The target is precorrin-2 dehydrogenase from Mammaliicoccus.

Target sequence: MYPIQLNLKGKHVVIIAGGKIAWRKFSKLKSEPCSIDVIAREFHEHFDTIQLTKHICLIQVDYQREHIAHADLIIIATNQPEK

Starting nanobody, numbered sequentially along the chain: EVQLQASGGGLVQAGGSLRLSCAASGRTDDIAATAWFRQAPGKEREFVTAILLVSGSASYTDSVKGRFTISRDNAKNTVYLEMNSLKPEDTAVYYCATQEVGRILLLVNGGEYDYWGQGTQVTVSS

The predicted pose of the binder on its target:
């Protein structure tokens, strides 16, 4: 089976929500050559450990559809119940 | 170290349009977000819209959604606000402001903005 790798160079990623799921998704992407916006009302404390840059933004705001208008990749990381 | 010049205000009839500009100069490399705020006579300054300069992602207050569009031209260090379907309640002095890179961006909180331009008056007649 031939593995497929996601090429994110120059792409814009938006992560919706700031909880544990969002942190896991962010952690997998933070070393990629892309810009990342994390849109949430609140952020899990692990986000306090990251270095914020022009390309890594945490935005504390209520979600609006305009937040994803320019995204190349959208990750919906809202809190879903796990059993 | 950042200077902001807001321009483009004026008098317009209800239903009309205006385009505001916010030109940044000085140390512009560290700007993360640019926002527009407005203040009507006798009211507190309120958030209108903001844009993230790298991604182009925009946020809007509810009362302007669908009527106002924020955009940026990073080559000119300029942010624009296109205001359509203007209403008398949009009458205010409009201010642009910037937040620098390095912290969580609280877009609607004016106290988190590092630099402010002088205002430009928008007047919408009925």
């Amino acid at each position: 089976m031939y593995p497929i790798q996601l090429n994110l160079k120059g792409k814009h990623v938006v992560i919706i929500a700031g909880g544990k799921i969002a942190w896991r998704k962010f952690s997998k992407l933070k070393s990629e050559p892309c810009s990342i916006d994390v849109i949430a009302r609140e952020f899990h404390e692990h986000f306090d450990t990251i270095q914020l840059t022009k390309h890594i933004c945490l935005i504390q705001v209520d979600y609006q559809r305009e937040h994803i208008a320019h995204a190349d990749l959208i990750i919906i990381a809202t809190n879903q119940p796990e059993k | 170290e950042v200077q902001l010049q807001a321009s483009g205000g004026g008098l317009v009839q209800a239903g009309g349009s205006l385009r505001l500009s916010c030109a940044a100069s000085g140390r512009t490399d560290d700007i993360a977000a640019t926002a527009w705020f407005r203040q009507a006579p006798g009211k507190e300054r309120e958030f209108v819209t903001a844009i993230l300069l790298v991604s182009g992602s925009a946020s809007y207050t509810d009362s302007v959604k669908g009527r106002f569009t924020i955009s940026r031209d990073n080559a000119k260090n300029t942010v624009y606000l296109e205001m359509n379907s203007l209403k008398p309640e949009d009458t205010a002095v409009y201010y642009c402001a910037t937040q620098e890179v390095g912290r969580i961006l609280l877009l609607v909180n004016g106290g988190e903005y590092d630099y402010w331009g002088q205002g430009t008056q928008v007047t919408v007649s009925s």

All structures and binding effects here are computed predictions, and none has been tested by experiment.

The first variant combines V101P and L105V in the binder's CDR3. Val101 rests against target Thr53 and Lys54, while Leu105 touches target Cys57 and Ile59 and pairs its backbone with Leu58 and Gln60. The result is a predicted loss, and the starting design remains the parent. No reliable pose emerges. Either proline's rigidity or valine's shorter reach could unsettle the loop.

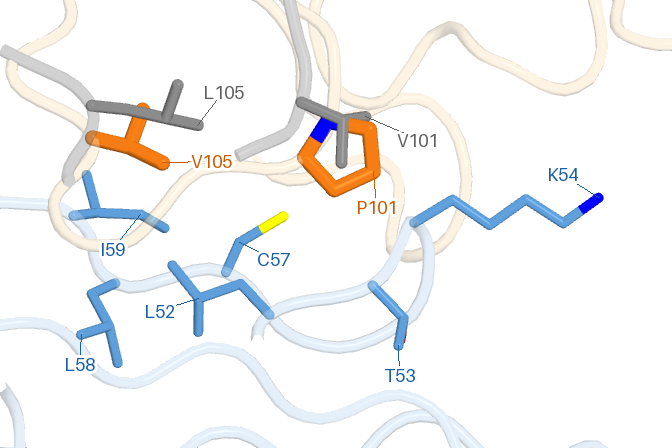
V101P and L105V near target Thr53, Lys54, Cys57 and Ile59, with old side chains gray, new ones orange and target residues blue. In every panel, a dashed line is a polar contact in that particular model; a bond that most other predictions lack is treated as absent in the text.

L52I and S57T alter CDR2, where binder Leu52 contacts target Ile59 and Ser57 hydrogen-bonds to the target's His67 backbone. A large predicted gain makes this variant the parent. Ile52 keeps the Ile59 contact, while Thr57 bonds to target Asp37 and lies against His67. Threonine's combination of hydroxyl and methyl may suit this partly polar patch, though either mutation could be responsible.

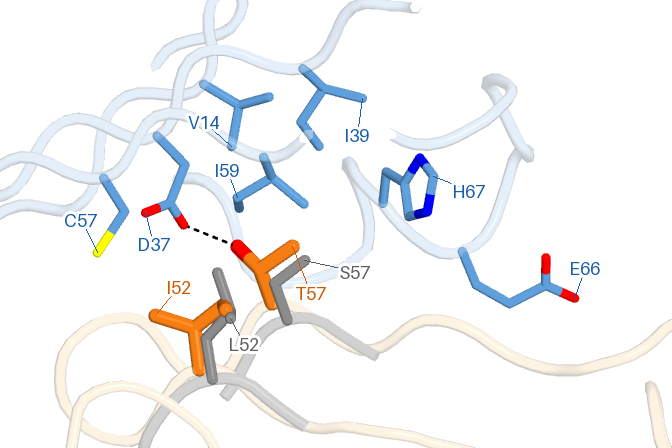
L52I and S57T with target Asp37, Ile59 and His67.

Next come G102S and I104Y in CDR3. Gly102 grazes target Leu52, and Ile104 sits against target Phe43 and Leu58. Predicted binding is essentially unchanged, so the parent stays. Tyr104 additionally reaches target Phe47 and hydrogen-bonds to Asp48, but Val101 loses target Thr53 and Leu105 loses target Ile59. New and lost contacts may offset each other.

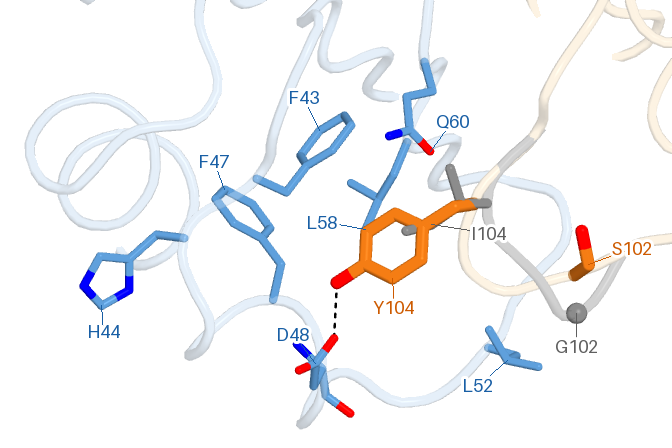
G102S and I104Y with target Phe43, Phe47, Asp48 and Leu52.

S59P replaces a CDR2 serine that hydrogen-bonds to target His67, and L106V shortens a CDR3 leucine lying against target Gln60. Together they give a large predicted loss. Both new residues touch the same partners, but proline cannot make serine's hydrogen bond. That and its backbone constraint are plausible causes, although valine may contribute.

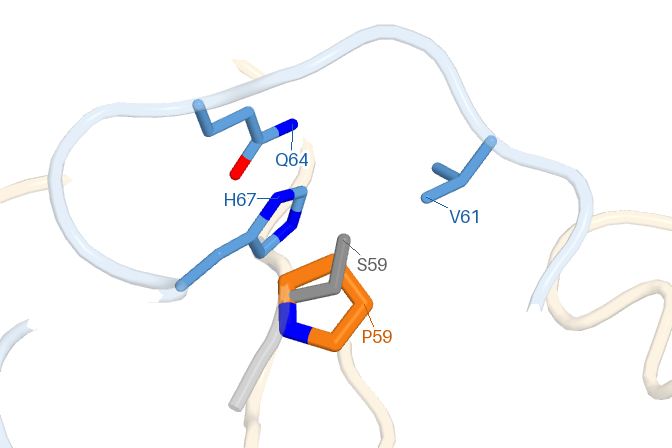
S59P beside target Val61, Gln64 and His67.

I104Y alone replaces the isoleucine touching target Phe43 and Leu58. This is a predicted loss. Tyrosine again adds target Phe47 and Asp48, while Val101 and Leu105 again lose target Thr53 and Ile59. The larger ring seems to make its contacts at the expense of the loop's fit.

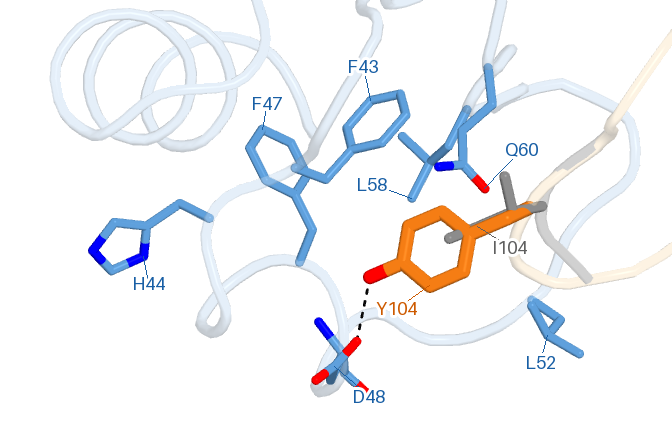
I104Y among target Phe43, Phe47, Asp48 and Leu58.

I52K and G56R put positive charges into CDR2, where Ile52 meets target Ile59 and Gly56 skims target His70. The predicted loss is large. The variant cannot be placed with confidence, so crowding or buried charge is only a conjecture.

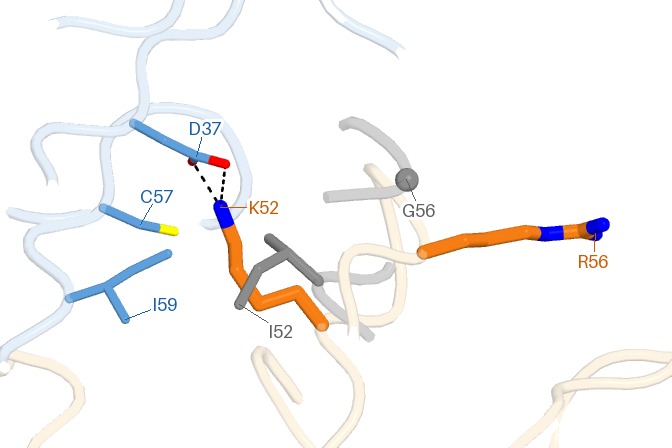
I52K and G56R with target Asp37, Cys57 and Ile59.

A58S is paired with I104Y. Ala58 in CDR2 lies at the fringe of target Gln64, Glu66 and His67, and Ile104 contacts target Phe43 and Leu58. A predicted loss follows. Ser58 stays peripheral, while Tyr104 repeats its exchange of contacts, making it the likelier cause.

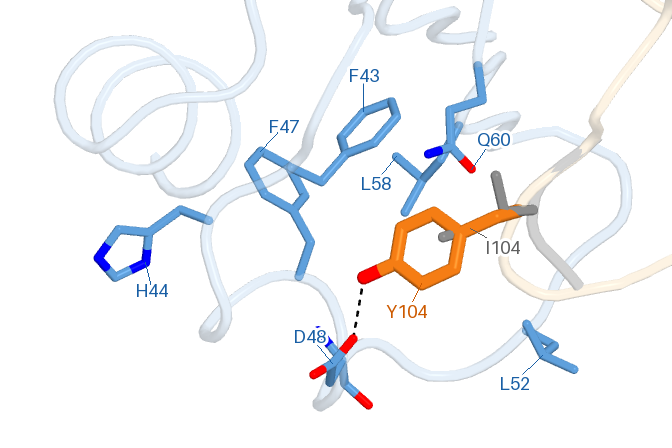
I104Y near target Phe43, Phe47, Asp48 and Leu58.

A58S by itself adds a hydroxyl to the alanine bordering target Gln64, Glu66 and His67. The prediction holds level, and the parent is kept. Serine engages the target no further, which supports attributing the previous loss to tyrosine.

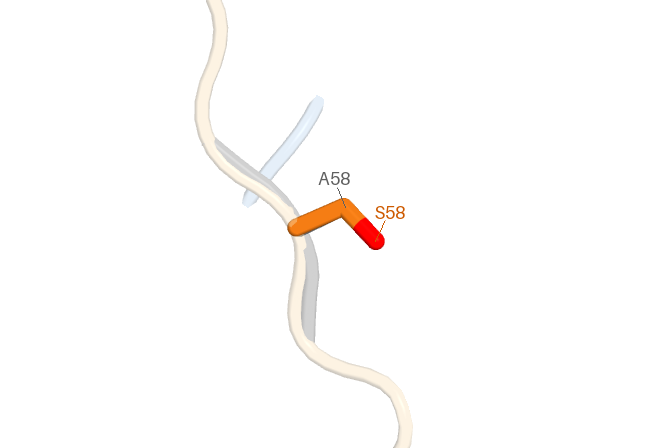
A58S, with no target residue close enough to draw.

A58T changes that same peripheral alanine, while L105I changes the leucine that touches target Cys57 and Ile59 and pairs with the target backbone. The variant shows a large predicted loss. The contacts do not explain it: Thr58 stays marginal, Ile105 keeps its partners, and binder Leu107 even gains target Val61. Branching next to the backbone might cause strain at either position.

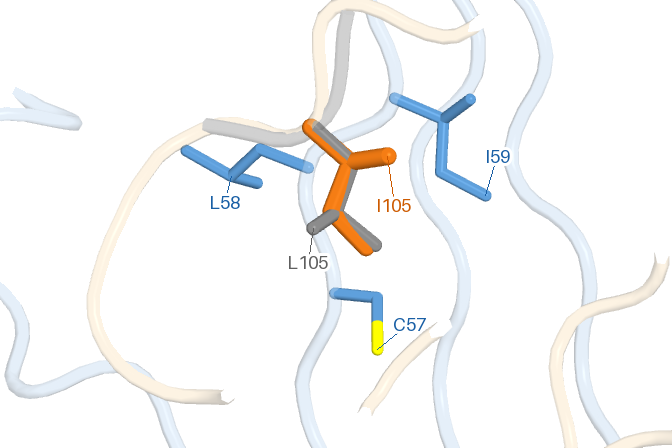
L105I against target Cys57, Leu58 and Ile59.

V54K replaces the CDR2 valine nestled against target Lys54 and His55. It brings a large predicted loss. The new lysine touches the same residues, probably placing its positive charge unfavorably near the target's own lysine.

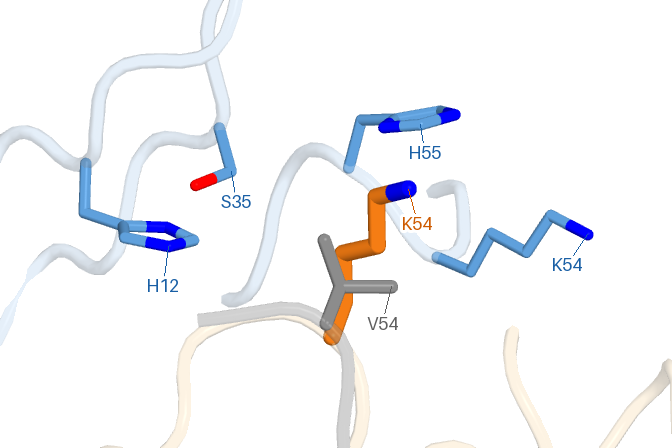
V54K with target His12, Ser35, Lys54 and His55.

G102I and L107Q alter CDR3, where Gly102 brushes target Leu52 and Leu107 leans on target Ile59. The outcome is a large predicted loss, with no dependable pose. Glutamine may suit the hydrophobic Ile59 poorly, or isoleucine may crowd the loop.

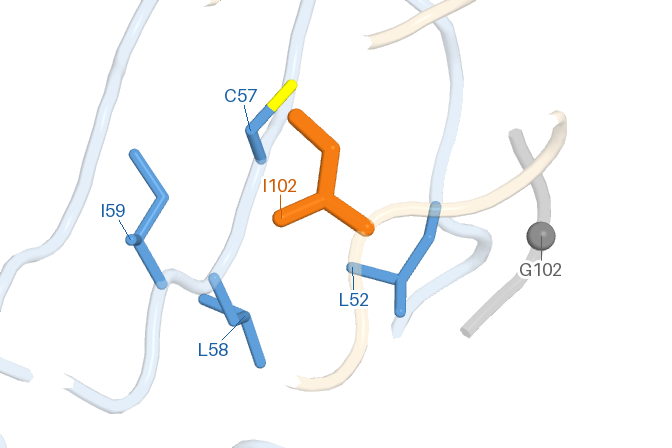
G102I laid onto the parent's pose, near target Leu52, Cys57, Leu58 and Ile59.

A32V enlarges a CDR1 alanine that has no stable contact with the target. It yields a predicted gain and is carried into the new parent. Val32 lightly touches target Thr53, Lys54 and Cys57, and binder Asp29 gains a backbone hydrogen bond to Lys54. The added bulk may help seat CDR1.

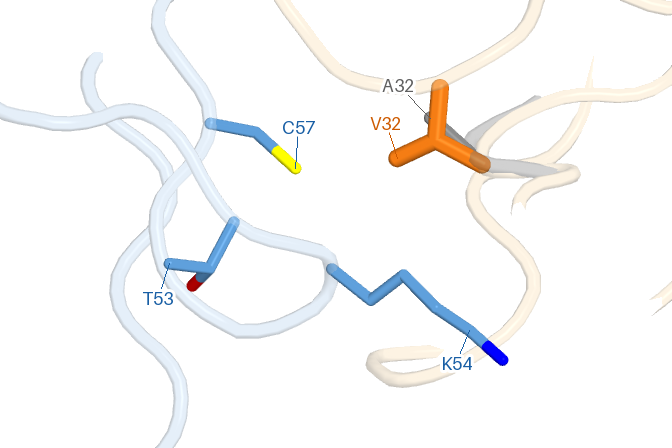
A32V beside target Thr53, Lys54 and Cys57.

I31V trims a CDR1 isoleucine that only grazes target Lys54. Predicted binding stays about the same, and the mutation is not kept. Val31 is equally peripheral, and a new contact between binder Lys65 and target Glu66 apparently adds little.

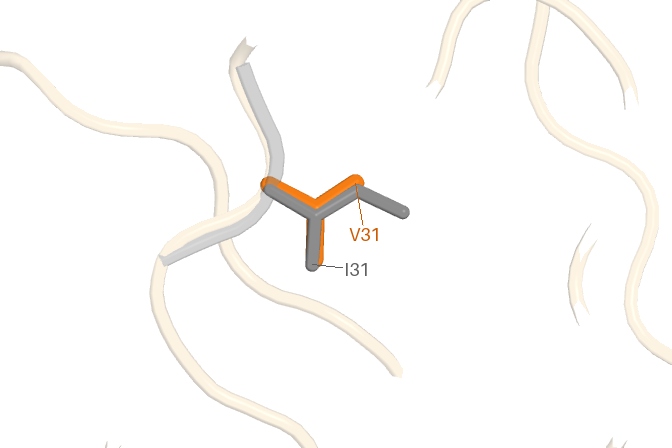
I31V, with no target residue within drawing distance.

D29N removes the charge from a CDR1 residue whose backbone hydrogen-bonds to target Lys54. Neither gain nor loss is predicted, so the parent stands. Asn29 keeps the bond, suggesting that the main chain matters more here than the charge.

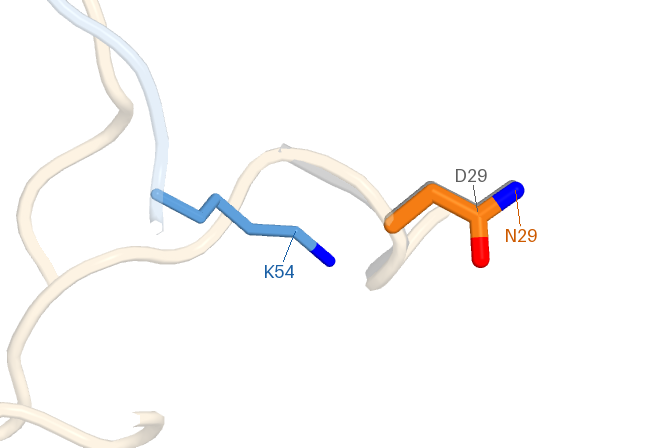
D29N next to target Lys54.

L106N puts a polar residue in place of the leucine against target Gln60. The predicted effect is neutral, and the parent is retained. Asn106 hardly reaches Gln60, so this side-chain contact seems dispensable.

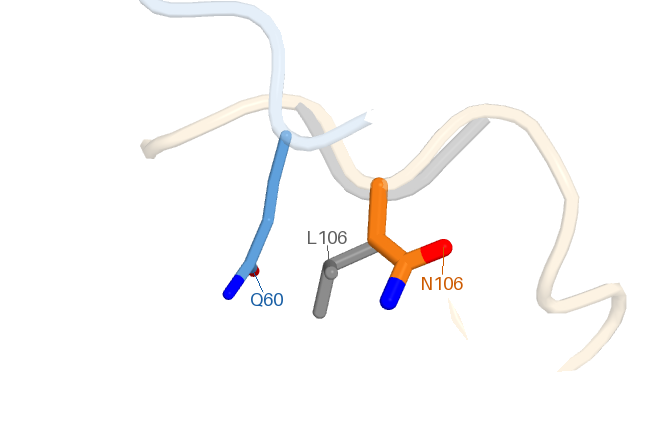
L106N near target Gln60.

I104Y and L106N together replace the residues touching target Phe43, Leu58 and Gln60. The pair produces a predicted loss. Tyr104 again bonds to target Asp48, but Leu105 leaves target Ile59, and Val101 shifts from target Thr53 and Lys54 to Leu52. Since L106N alone is neutral, tyrosine is the probable cause.

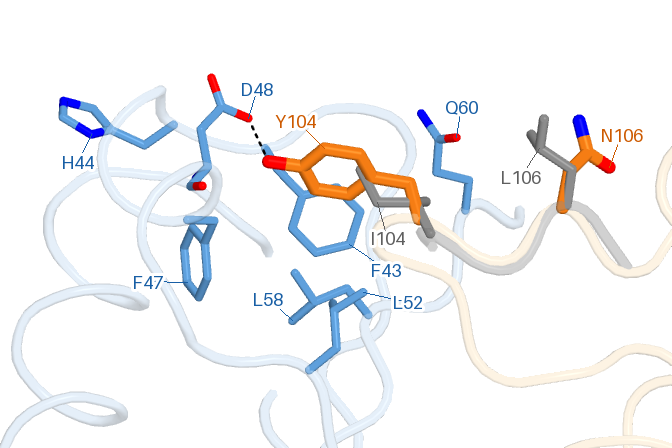
I104Y and L106N with target Phe43, Phe47, Asp48 and Gln60.

I52K alone replaces the isoleucine against target Ile59. A loss is predicted. Lys52 touches target Cys57 and Ile59 and forms a salt bridge with Asp37. New hydrogen bonds appear nearby, but binder Thr57 and Ser59 lose their hold on target His67, and Tyr60 loses its backbone bond to target Gln64. The salt bridge seems not to repay this rearrangement.

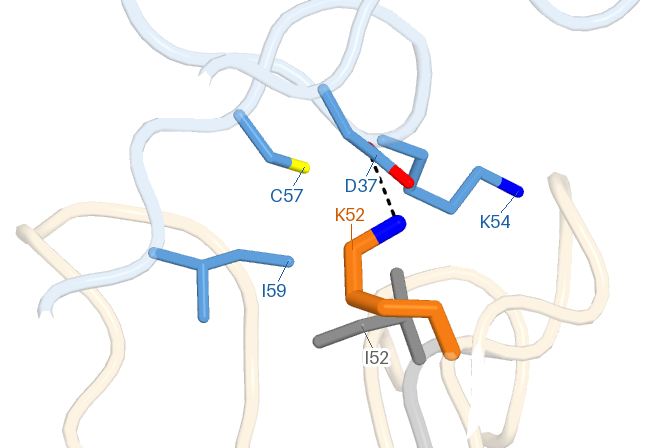
I52K with target Asp37, Lys54, Cys57 and Ile59.

D29N and A58S are combined, the first at the backbone bond to target Lys54 and the second bordering target Gln64, Glu66 and His67. The prediction is effectively flat, and the parent stays. Contacts are unchanged, as with each mutation alone.

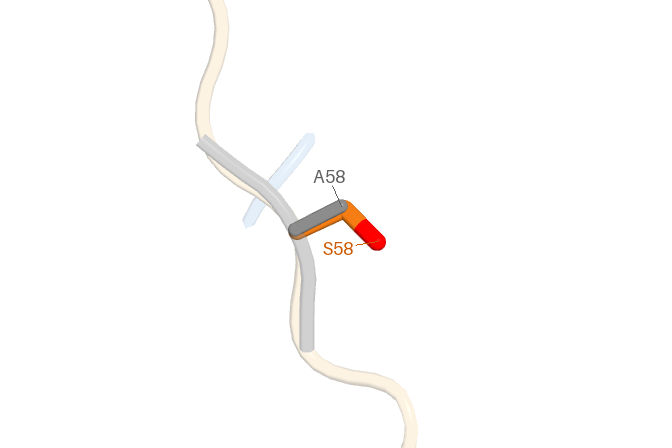
A58S, with no target residue near enough to show.

I31Y places an aromatic ring where isoleucine skims target Lys54. Predicted binding is comparable to the parent's, and the mutation is not adopted. Tyr31 also makes only glancing contact, suggesting that size matters little here.

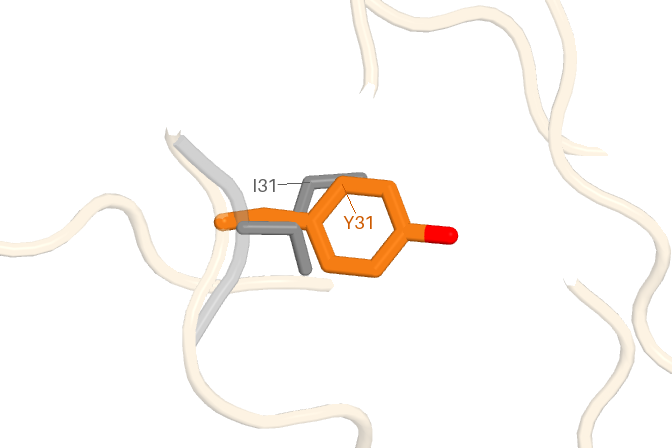
I31Y, with no target residue close enough to appear.

The best design carries L52I, S57T and A32V, with a confidently modeled interface and a large predicted gain over the start.

Final sequence: EVQLQASGGGLVQAGGSLRLSCAASGRTDDIVATAWFRQAPGKEREFVTAIILVSGTASYTDSVKGRFTISRDNAKNTVYLEMNSLKPEDTAVYYCATQEVGRILLLVNGGEYDYWGQGTQVTVSS

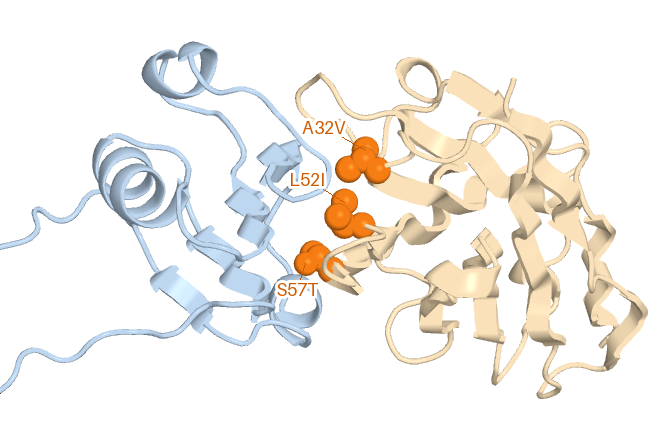
The final complex, with the target pale blue, the binder pale orange and the side chains changed by A32V, L52I and S57T as orange spheres.

The predictions favor a binder that surrounds target Ile59 with aliphatic side chains, here Ile52, Leu105 and Leu107, while the Leu105 backbone pairs with the target strand at Leu58 and Gln60. Binder Ile104 suits the hydrophobic patch at target Phe43 and Leu58, and uncharged Val54 and Val101 flank target Lys54. The polar patch at target Asp37 and His67 takes small hydroxyl residues, binder Ser55, Thr57 and Ser59, with framework Tyr60 bonding to target Gln64. On the binder's rim, valine is preferred to alanine at position 32, while positions 29, 31 and 106 tolerate some change, and 58 accepts serine.

The predictions disfavor lysine at binder positions 52 and 54, and tyrosine at 104 is at best neutral, when accompanied by G102S. Proline at 59 or 101, beta-branching at 105 and glutamine at 107 also warrant caution, though each appears only alongside another mutation. Added hydrogen bonds and salt bridges bring no predicted gain here when they come with a disturbed fit across the rest of the loop.